Antibody Fv variants against nucleoid-associated protein RPA0616

The target is the nucleoid-associated protein RPA0616 from Rhodopseudomonas palustris. The site is mostly helical, with a glycine-rich loop alongside. All structures and binding effects here are computed, and none has been checked by experiment.

Target sequence: MADFLGMMKQAAQLQSKMKAMQAELDQIEVEGLSGGGLVKVRMSAKMEVRGISIDPSLIKADEREVLEDLLAAAHGDAHRKAEAAMQEKMQALTGGLGLPPGLGLG

Starting Fv: VH: EVQLVQSGAEVKKPGSSVKVSCKASGYTSDNYYIHWVRQAPGQGLEWIGEIFPYNSATKYNQKFKDRATLTVDKSTSTAYMELSSLRSEDTAVYYCARFGFKRGSRGFPVWGQGTLVTVSS VL: DIQMTQSPSSVSASVGDRVTITCKASQSILSYLAWYQQKPGKSPKLLIYKAGNRESGVPSRFSDSGSGTDFTLTISSLQPEDFATYFCQQSWYPPFTFGGGTKVEIK

Backbone model:
């Protein structure tokens, strides 16, 4: 009885923390860089692009492919950072609850 | 059209440094990353790092970050890779390579001819 | 670091054979994979970039497939000039790691 009620309470607590974590991930923003900072891609921990910044020195008609490559690189850098931020938050949630690996957020 | 020409082979003693040059010719731009990759005899390829010539921004493989230094001289379109505290396992062919001109290539279509660095007593 | 595991390490084949080389990434690299050909004493030559895009001048007998973690290079009908070592490379995250290589040899 006590073990069952404890498990039910812990499950409810986990569900509440998961909902809060989803909201937190949406508020976490990372920045991917390329070209030594001339291109910046802002991205949430939920992988949503929030903004792109391009230094005007890269706006050259005959170097369009250069800009495209730098944009791809900055996006990849942002993606890696967003994944790391999400993983860190998921580890903090599962570690704080004392749950076994695999029962966490996923 | 774009060519990368590297400096000649070098023989070095353990504990010394080597500086390999990579000169770009043909259609060139300061807005292309130059990458450095090495290949030990009979082995695979290992990425050392990259430099963006426009602003000299660098990124290094953590394995090399304390020993490798990438620089560029924009006036001569020449990139340099210096590796210090050499040891026998640093014996390899060192390549410079450039990311492609083509949209979304994300590969190295242009390579230097390679520079053999031999570290022996 | 993203580890690239390439197999087989070598293949013995004849002219006209179909050759298949596999490459596996330790985590998703989406489609950011490149394939290179290297002949003895020469620099690597780019064949395919961003998985599925053949470099200009590369024969159509070279193709690839895959995304995420599992990728395959196929040479549909091996030619004499195709005997070389082949490498995959991920271009998703630095360090931009390479597979261990596959040597394609004359049977």
């Amino acid at each position: 009885m006590a073990d069952f009620l404890g498990m039910m309470k812990q499950a409810a607590q986990l569900q509440s923390k998961m909902k809060a974590m989803q909201a937190e991930l949406d508020q976490i923003e990372v920045e991917g860089l390329s070209g030594g900072g001339l291109v910046k891609v802002r991205m949430s921990a939920k992988m949503e692009v929030r903004g792109i910044s391009i230094d005007p020195s890269l706006i050259k008609a005959d170097e369009r492919e250069v800009l495209e490559d730098l944009l791809a690189a900055a996006h990849g850098d942002a993606h890696r950072k967003a994944e790391a931020a999400m993983q860190e938050k998921m580890q903090a949630l599962t570690g704080g609850l004392g749950l076994p690996p695999g029962l966490g957020l996923g | 059209e774009v060519q990368l020409v590297q400096s000649g082979a070098e023989v070095k003693k353990p504990g010394s440094s080597v500086k390999v040059s990579c000169k770009a010719s043909g259609y060139t731009s300061d807005n292309y990353y130059i990458h450095w990759v090495r290949q030990a005899p009979g082995q695979g390829l290992e990425w050392i790092g990259e430099i963006f010539p426009y602003n000299s921004a660098t990124k290094y493989n953590q394995k090399f970050k304390d020993r490798a230094t990438l620089t560029v001289d924009k006036s001569t379109s020449t990139a340099y890779m210096e590796l210090s505290s050499l040891r026998s396992e640093d014996t390899a062919v060192y390549y410079c390579a450039r990311f492609g001109f083509k949209r979304g290539s994300r590969g190295f279509p242009v390579w230097g001819q390679g520079t053999l660095v031999t570290v022996s007593s | 670091d993203i580890q690239m595991t390439q197999s087989p390490s070598s293949v013995s084949a004849s002219v006209g054979d179909r050759v298949t080389i596999t490459c596996k990434a330790s985590q998703s690299i989406l489609s950011y994979l490149a394939w290179y050909q290297q002949k003895p004493g020469k620099s690597p030559k780019l064949l395919i970039y961003k998985a599925g895009n053949r470099e200009s001048g590369v024969p159509s007998r070279f193709s690839d497939s895959g995304s995420g973690t599992d990728f395959t290079l196929t040479i549909s009908s091996l030619q004499p000039e195709d005997f070389a070592t082949y490498f995959c490379q991920q271009s998703w995250y630095p360090p931009f790691t390479f597979g261990g290589g596959t040597k394609v040899e004359i049977k």

H: and L: mark the binder's heavy and light chains, and unprefixed residues belong to the target. Numbering is sequential along each chain and follows no antibody scheme.

Round 1 tests H:Asn55→Asp in CDR-H2, where the asparagine hydrogen-bonds to the backbone of Gly35 and Gly36. Predicted affinity is far lower than for the reference, the best design so far, which for now is the start. The variant has no reliable modelled pose. Aspartate cannot donate hydrogen bonds as an amide does, which probably costs it the hold on the glycine loop. Asparagine stays.

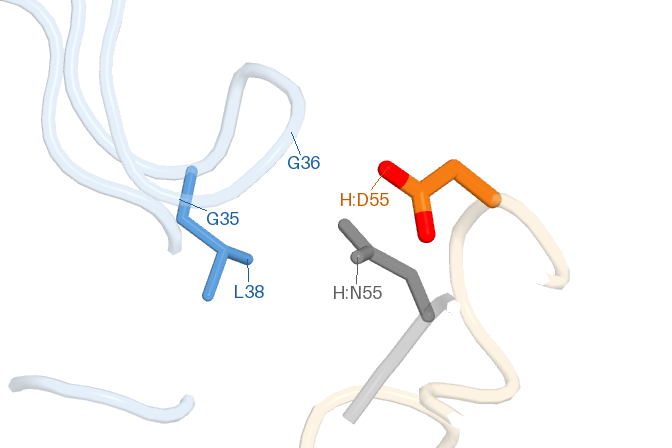
H:Asn55→Asp beside Gly35, Gly36 and Leu38, with the old side chain gray, the new one orange and target residues blue. These views use one predicted model apiece and draw its polar contacts as dashes; the discussion ignores those that don't recur across predictions.

Round 2 tests H:Lys102→Arg in CDR-H3, where the lysine only grazes Glu65. In a word, the prediction is neutral. Arginine rests against Glu65, but the extra contact seems to add little in this setting, and the reference is unchanged.

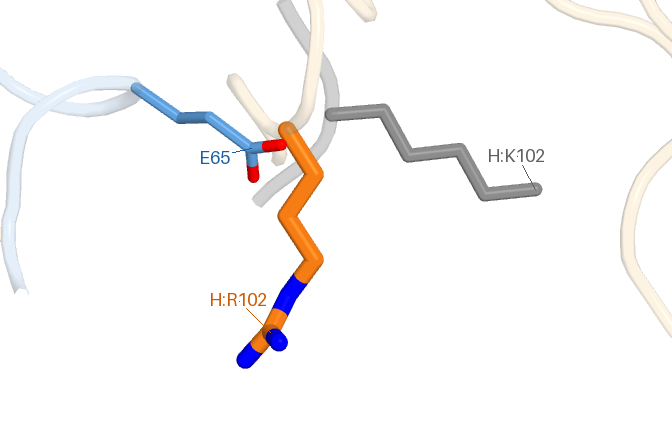
H:Lys102→Arg beside Glu65.

Round 3 tests L:Tyr93→Arg in CDR-L3. The tyrosine lies against Arg80 and hydrogen-bonds to its backbone. With this mutation in place, the Fv is expected to bind far more loosely. No dependable pose emerges, plausibly because the new positive charge repels Arg80. The mutation is dropped.

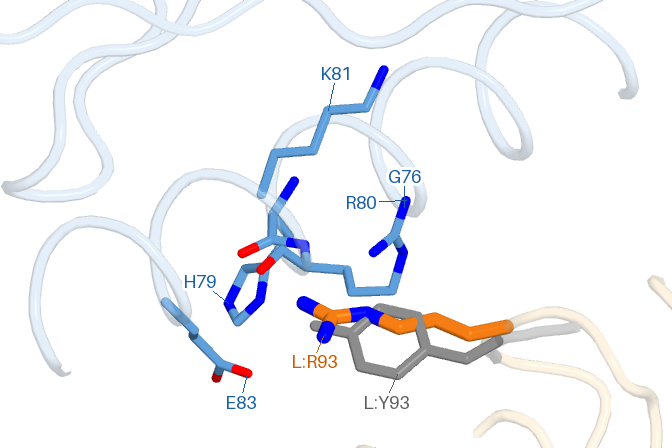
L:Tyr93→Arg laid onto the reference pose, near His79, Arg80 and Lys81.

Round 4 tests L:Tyr93→Lys, replacing the same ring beside Arg80. Against the reference, computed affinity is far lower. Again the binder cannot be placed with confidence. Two differently shaped cations giving the same result point to charge as the problem, and tyrosine stays.

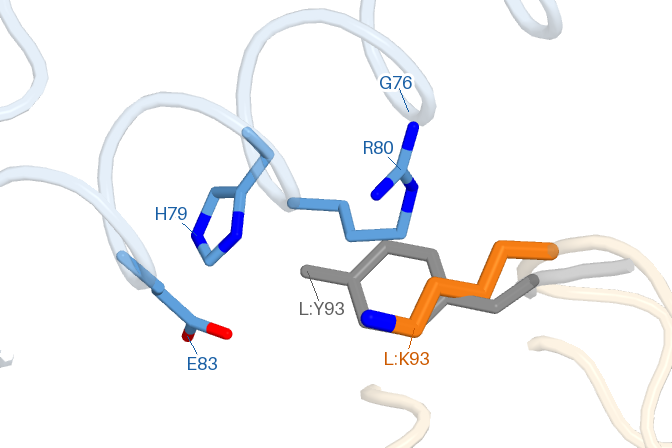
L:Tyr93→Lys laid onto the reference pose, near Gly76, His79 and Arg80.

Round 5 tests H:Tyr27→Ile in CDR-H1, where the tyrosine brushes Asp62 and Glu63. The predicted effect is best summed up as neutral. Isoleucine makes no lasting target contact, while H:Phe101 settles against Val66. Position 27 appears peripheral, and the mutation is not kept.

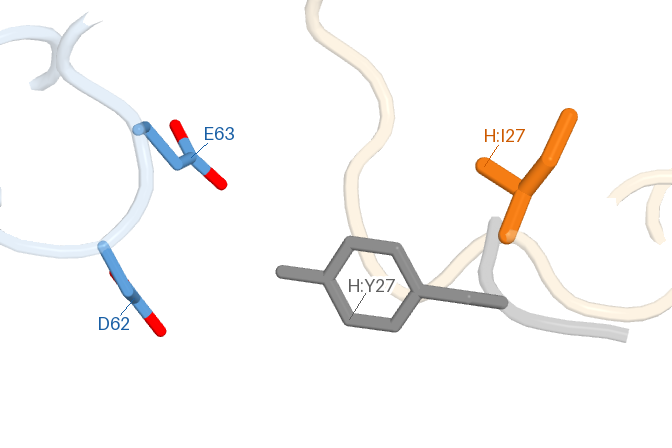
H:Tyr27→Ile near Asp62 and Glu63.

Round 6 tests L:Tyr93→Glu, again at the tyrosine that contacts Arg80 and bonds to its backbone. With glutamate there, the Fv is predicted to bind about as before. The pose changes, and glutamate only skims Arg80, so this is no evidence for a salt bridge. Tolerance of an acid does fit the idea that positive charge is the difficulty here. The reference stands.

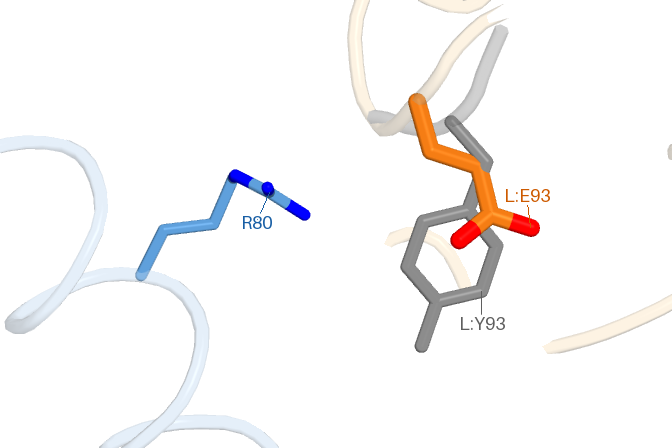
L:Tyr93→Glu near Arg80, with the old binder laid onto the new pose.

Round 7 tests H:Arg103→Asn in CDR-H3, where the arginine has marginal contact with Glu65 and Glu68. Modelled affinity is similar to that of the reference. Asparagine has no persistent partner on the target, suggesting that this position contributes little at this stage. Arginine is retained.

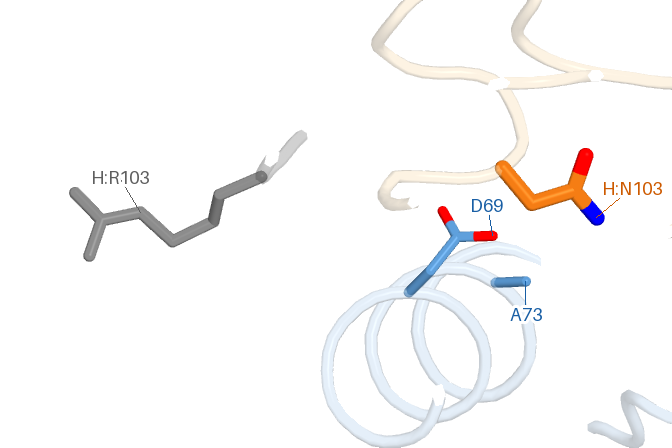
H:Arg103→Asn near Asp69 and Ala73, with the old binder laid onto the new pose.

Round 8 tests H:Ala57→Gln in CDR-H2, where the alanine just reaches Gly36. The one-word prediction is worse. The pose is too uncertain to supply new contacts, though a long side chain may be hard to fit beside the glycine loop. Alanine stays.

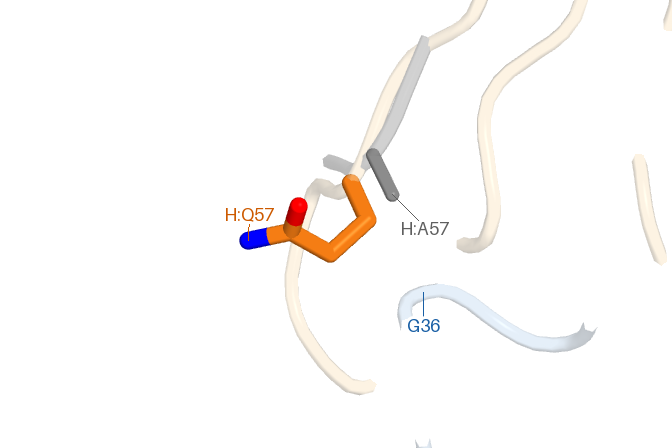
H:Ala57→Gln beside Gly36.

Round 9 tests H:Asn31→Lys in CDR-H1, where the asparagine hydrogen-bonds to Glu63. Once lysine is in, the Fv is predicted to bind more tightly, and this becomes the reference. Lysine forms a salt bridge with Glu63, hydrogen-bonds to the Ser57 backbone and lies against Leu58 and Val66.

There are costs: the lysine sits near the like charge of Lys60, H:Lys59 approaches Arg80, H:Ser29 loses its bond to Glu63, and H:Tyr33 leaves Leu70. The reach of a long hydrocarbon stem with a charged tip apparently outweighs them.

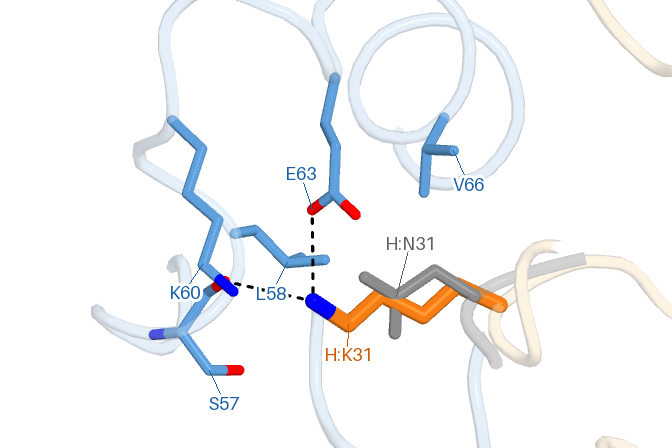
H:Asn31→Lys among Ser57, Leu58, Lys60, Glu63 and Val66.

Round 10 tests H:Phe52→Arg + H:Arg103→Asn + L:Tyr93→Phe. In the reference, H:Phe52 of CDR-H2 covers Gly35, Leu38 and Leu70, H:Arg103 is near the similarly charged Arg64, and L:Tyr93 leans on Arg80. Predicted affinity falls far below the reference, and the set is discarded. There is no trustworthy pose to inspect. Putting a charge on the leucine patch is a reasonable suspect, but the combination does not isolate it.

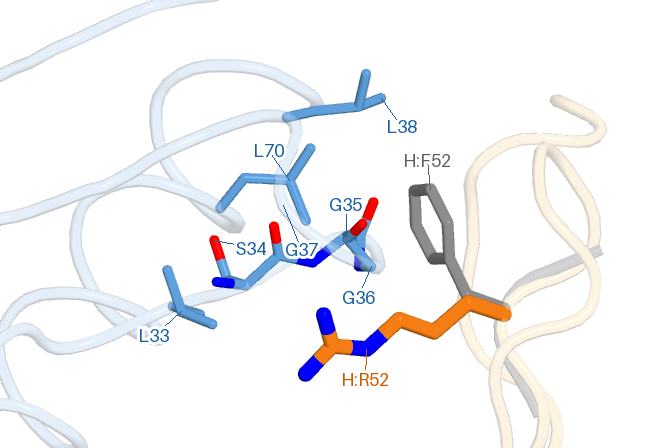
H:Phe52→Arg laid onto the reference pose, near Gly35, Leu38 and Leu70.

Round 11 tests H:Tyr32→Arg in CDR-H1, where the ring rests on Val66. Put in one word, predicted binding is better, and the mutation is carried forward. Arginine keeps the Val66 contact and adds salt bridges to Glu65 and Asp69, although H:Lys31 loses its bond to Ser57. The gain likely comes from meeting acids one helical turn apart while preserving the nonpolar contact.

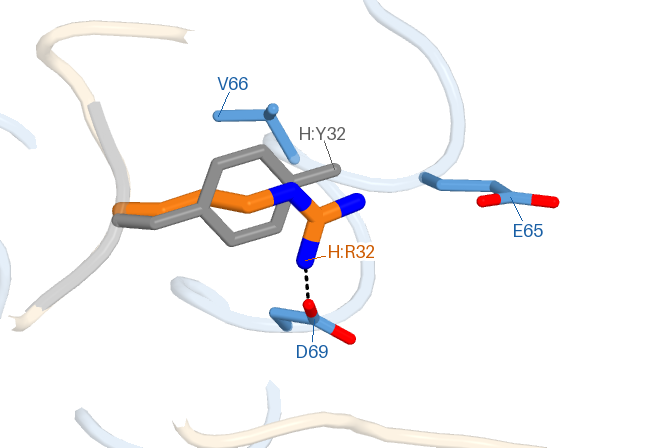
H:Tyr32→Arg beside Glu65, Val66 and Asp69.

Round 12 tests H:Lys31→Leu. The lysine now contacts Leu38, Ser57 and Leu58 and pairs with Glu63, still close to Lys60. With leucine substituted, the Fv is expected to bind far more loosely. Leucine holds no stable target contact despite the hydrophobic residues nearby. It may be too short and branched to reach them, and it cannot replace the salt bridge. Lysine stays.

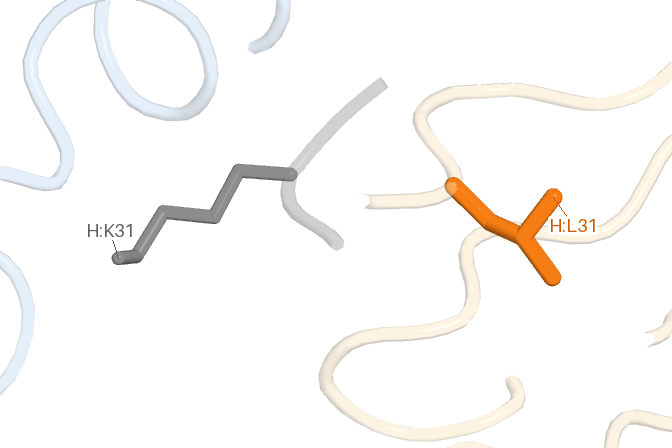
H:Lys31→Leu with the old binder laid onto the new pose and no target residue close enough to draw.

Round 13 tests H:Gly100→Arg + H:Phe101→Tyr + H:Lys102→Arg in CDR-H3. Beforehand, the glycine grazes Asp69, the phenylalanine lies on Asp69 and Ala72, and the lysine has no regular partner. Computed affinity is higher than for the reference, and all three mutations are adopted.

H:Arg100 still only grazes Asp69. H:Tyr101 extends its packing to Ala73, while H:Arg102 lies along Glu65, Glu68 and Asp69 and forms salt bridges with Glu65 and Asp69. Both also hydrogen-bond to Asp69 through their own backbones. Elsewhere, H:Lys59 pairs with Asp77 and H:Arg103 with Glu68. The loop seems to fit the acidic helix better as a whole. No single mutation can take the credit, and H:Lys102→Arg alone is neutral in the starting design.

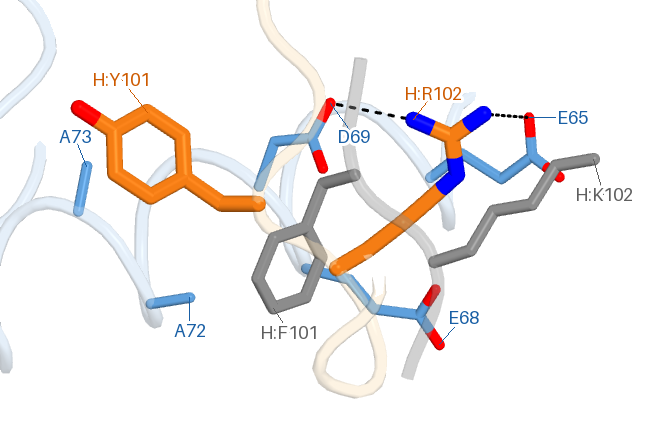
H:Phe101→Tyr + H:Lys102→Arg beside Glu65, Glu68, Asp69, Ala72 and Ala73.

Round 14 tests H:Lys31→Met. In this reference the lysine touches Leu38 and Leu58 and remains near Lys60, but no longer bridges to Glu63. Neutral is the word for this prediction. Methionine lies against Ser57 and Leu58, suggesting that a long, unbranched chain can serve here without a charge. The comparison with leucine is imperfect because the backgrounds differ. The reference keeps lysine.

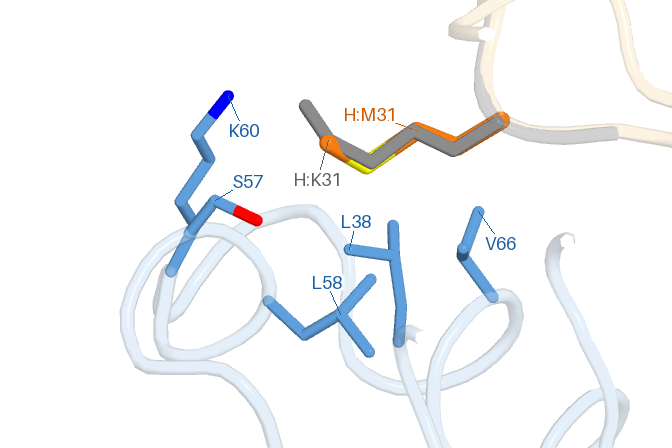
H:Lys31→Met near Leu38, Ser57, Leu58 and Lys60.

Round 15 tests H:Lys31→Met + H:Tyr54→Ile + H:Ala57→Asn. The lysine contacts Leu38 and Leu58, the CDR-H2 tyrosine rests on Leu38, and the alanine skims Gly36. With these together, the Fv is predicted to bind far more loosely, and none is kept.

Methionine touches Leu58, Glu63, Val66 and Leu67, asparagine meets Gly36, and H:Asn55 gains a bond to the Gly36 backbone. However, isoleucine hardly reaches Leu38 or Leu58, H:Phe52 loses Leu38, and the salt bridges from H:Arg32 to Asp69 and H:Lys59 to Asp77 disappear. Since methionine alone is tolerated, one or both CDR-H2 mutations are probably involved, perhaps by loosening the aromatic cover on Leu38.

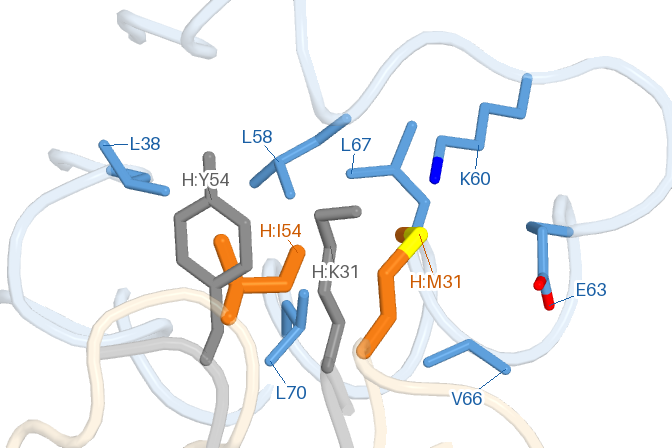
H:Lys31→Met + H:Tyr54→Ile near Leu38, Leu58, Glu63, Val66 and Leu67.

Round 16 tests H:Arg32→His, where the arginine contacts Val66 and pairs with Asp69. The computed result, in a word, is neutral. Histidine keeps Val66 without the salt bridge, and H:Lys31 also reaches Val66. The bridge may be dispensable now that CDR-H3 engages Asp69. The reference is unchanged.

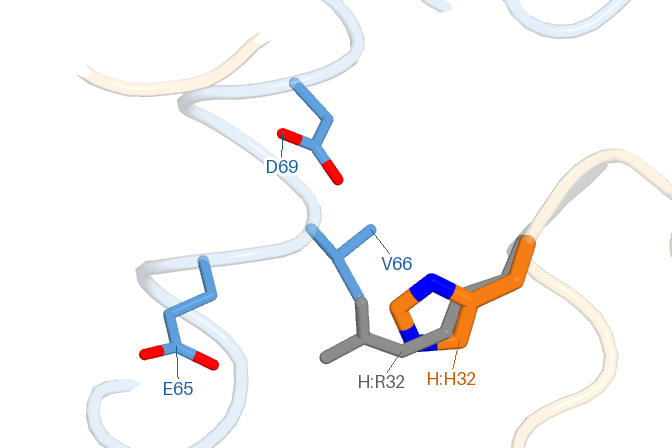
H:Arg32→His beside Glu65, Val66 and Asp69.

The best design overall is the round 13 reference, which carries H:Asn31→Lys + H:Tyr32→Arg + H:Gly100→Arg + H:Phe101→Tyr + H:Lys102→Arg. It is predicted to bind far better than the start, and its interface is modelled with confidence.

Final Fv: VH: EVQLVQSGAEVKKPGSSVKVSCKASGYTSDKRYIHWVRQAPGQGLEWIGEIFPYNSATKYNQKFKDRATLTVDKSTSTAYMELSSLRSEDTAVYYCARFRYRRGSRGFPVWGQGTLVTVSS VL: DIQMTQSPSSVSASVGDRVTITCKASQSILSYLAWYQQKPGKSPKLLIYKAGNRESGVPSRFSDSGSGTDFTLTISSLQPEDFATYFCQQSWYPPFTFGGGTKVEIK

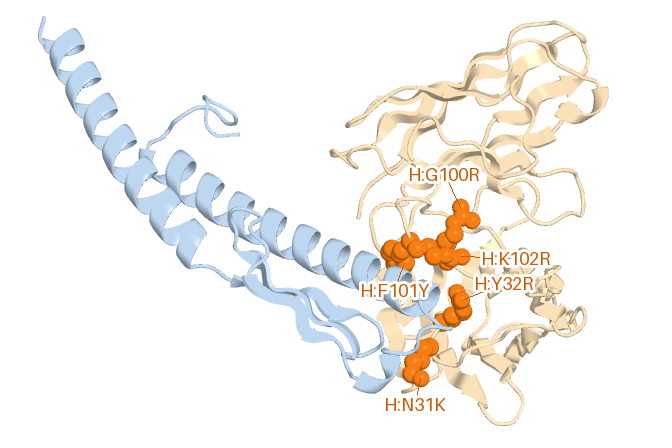
The whole final complex, with the target pale blue, the binder pale orange and side chains that differ from the start as orange spheres.

The predictions favor a binder that brings positive charge to the acidic helix around Glu65, Glu68 and Asp69. H:Arg102, H:Arg103 and H:Arg32 supply it, with the H:Tyr101 ring over Ala72 and Ala73 and H:Lys59 reaching Asp77 farther along. With that CDR-H3 in place, histidine also serves at H:32. At H:31 they favor a long, flexible side chain that reaches Leu58, either lysine or, in the final background, methionine.

At the glycine loop and neighboring leucines, they favor keeping the amide of H:Asn55, a small residue at H:57 and the rings of H:Phe52 and H:Tyr54, though the case for those rings rests on combined mutations. At L:93, facing Arg80, tyrosine suits, and glutamate is tolerated in a different pose. The changes to avoid, by these predictions, are a cation at L:93, aspartate at H:55, glutamine at H:57, leucine at H:31, and combinations that strip the aromatic cover from Leu38.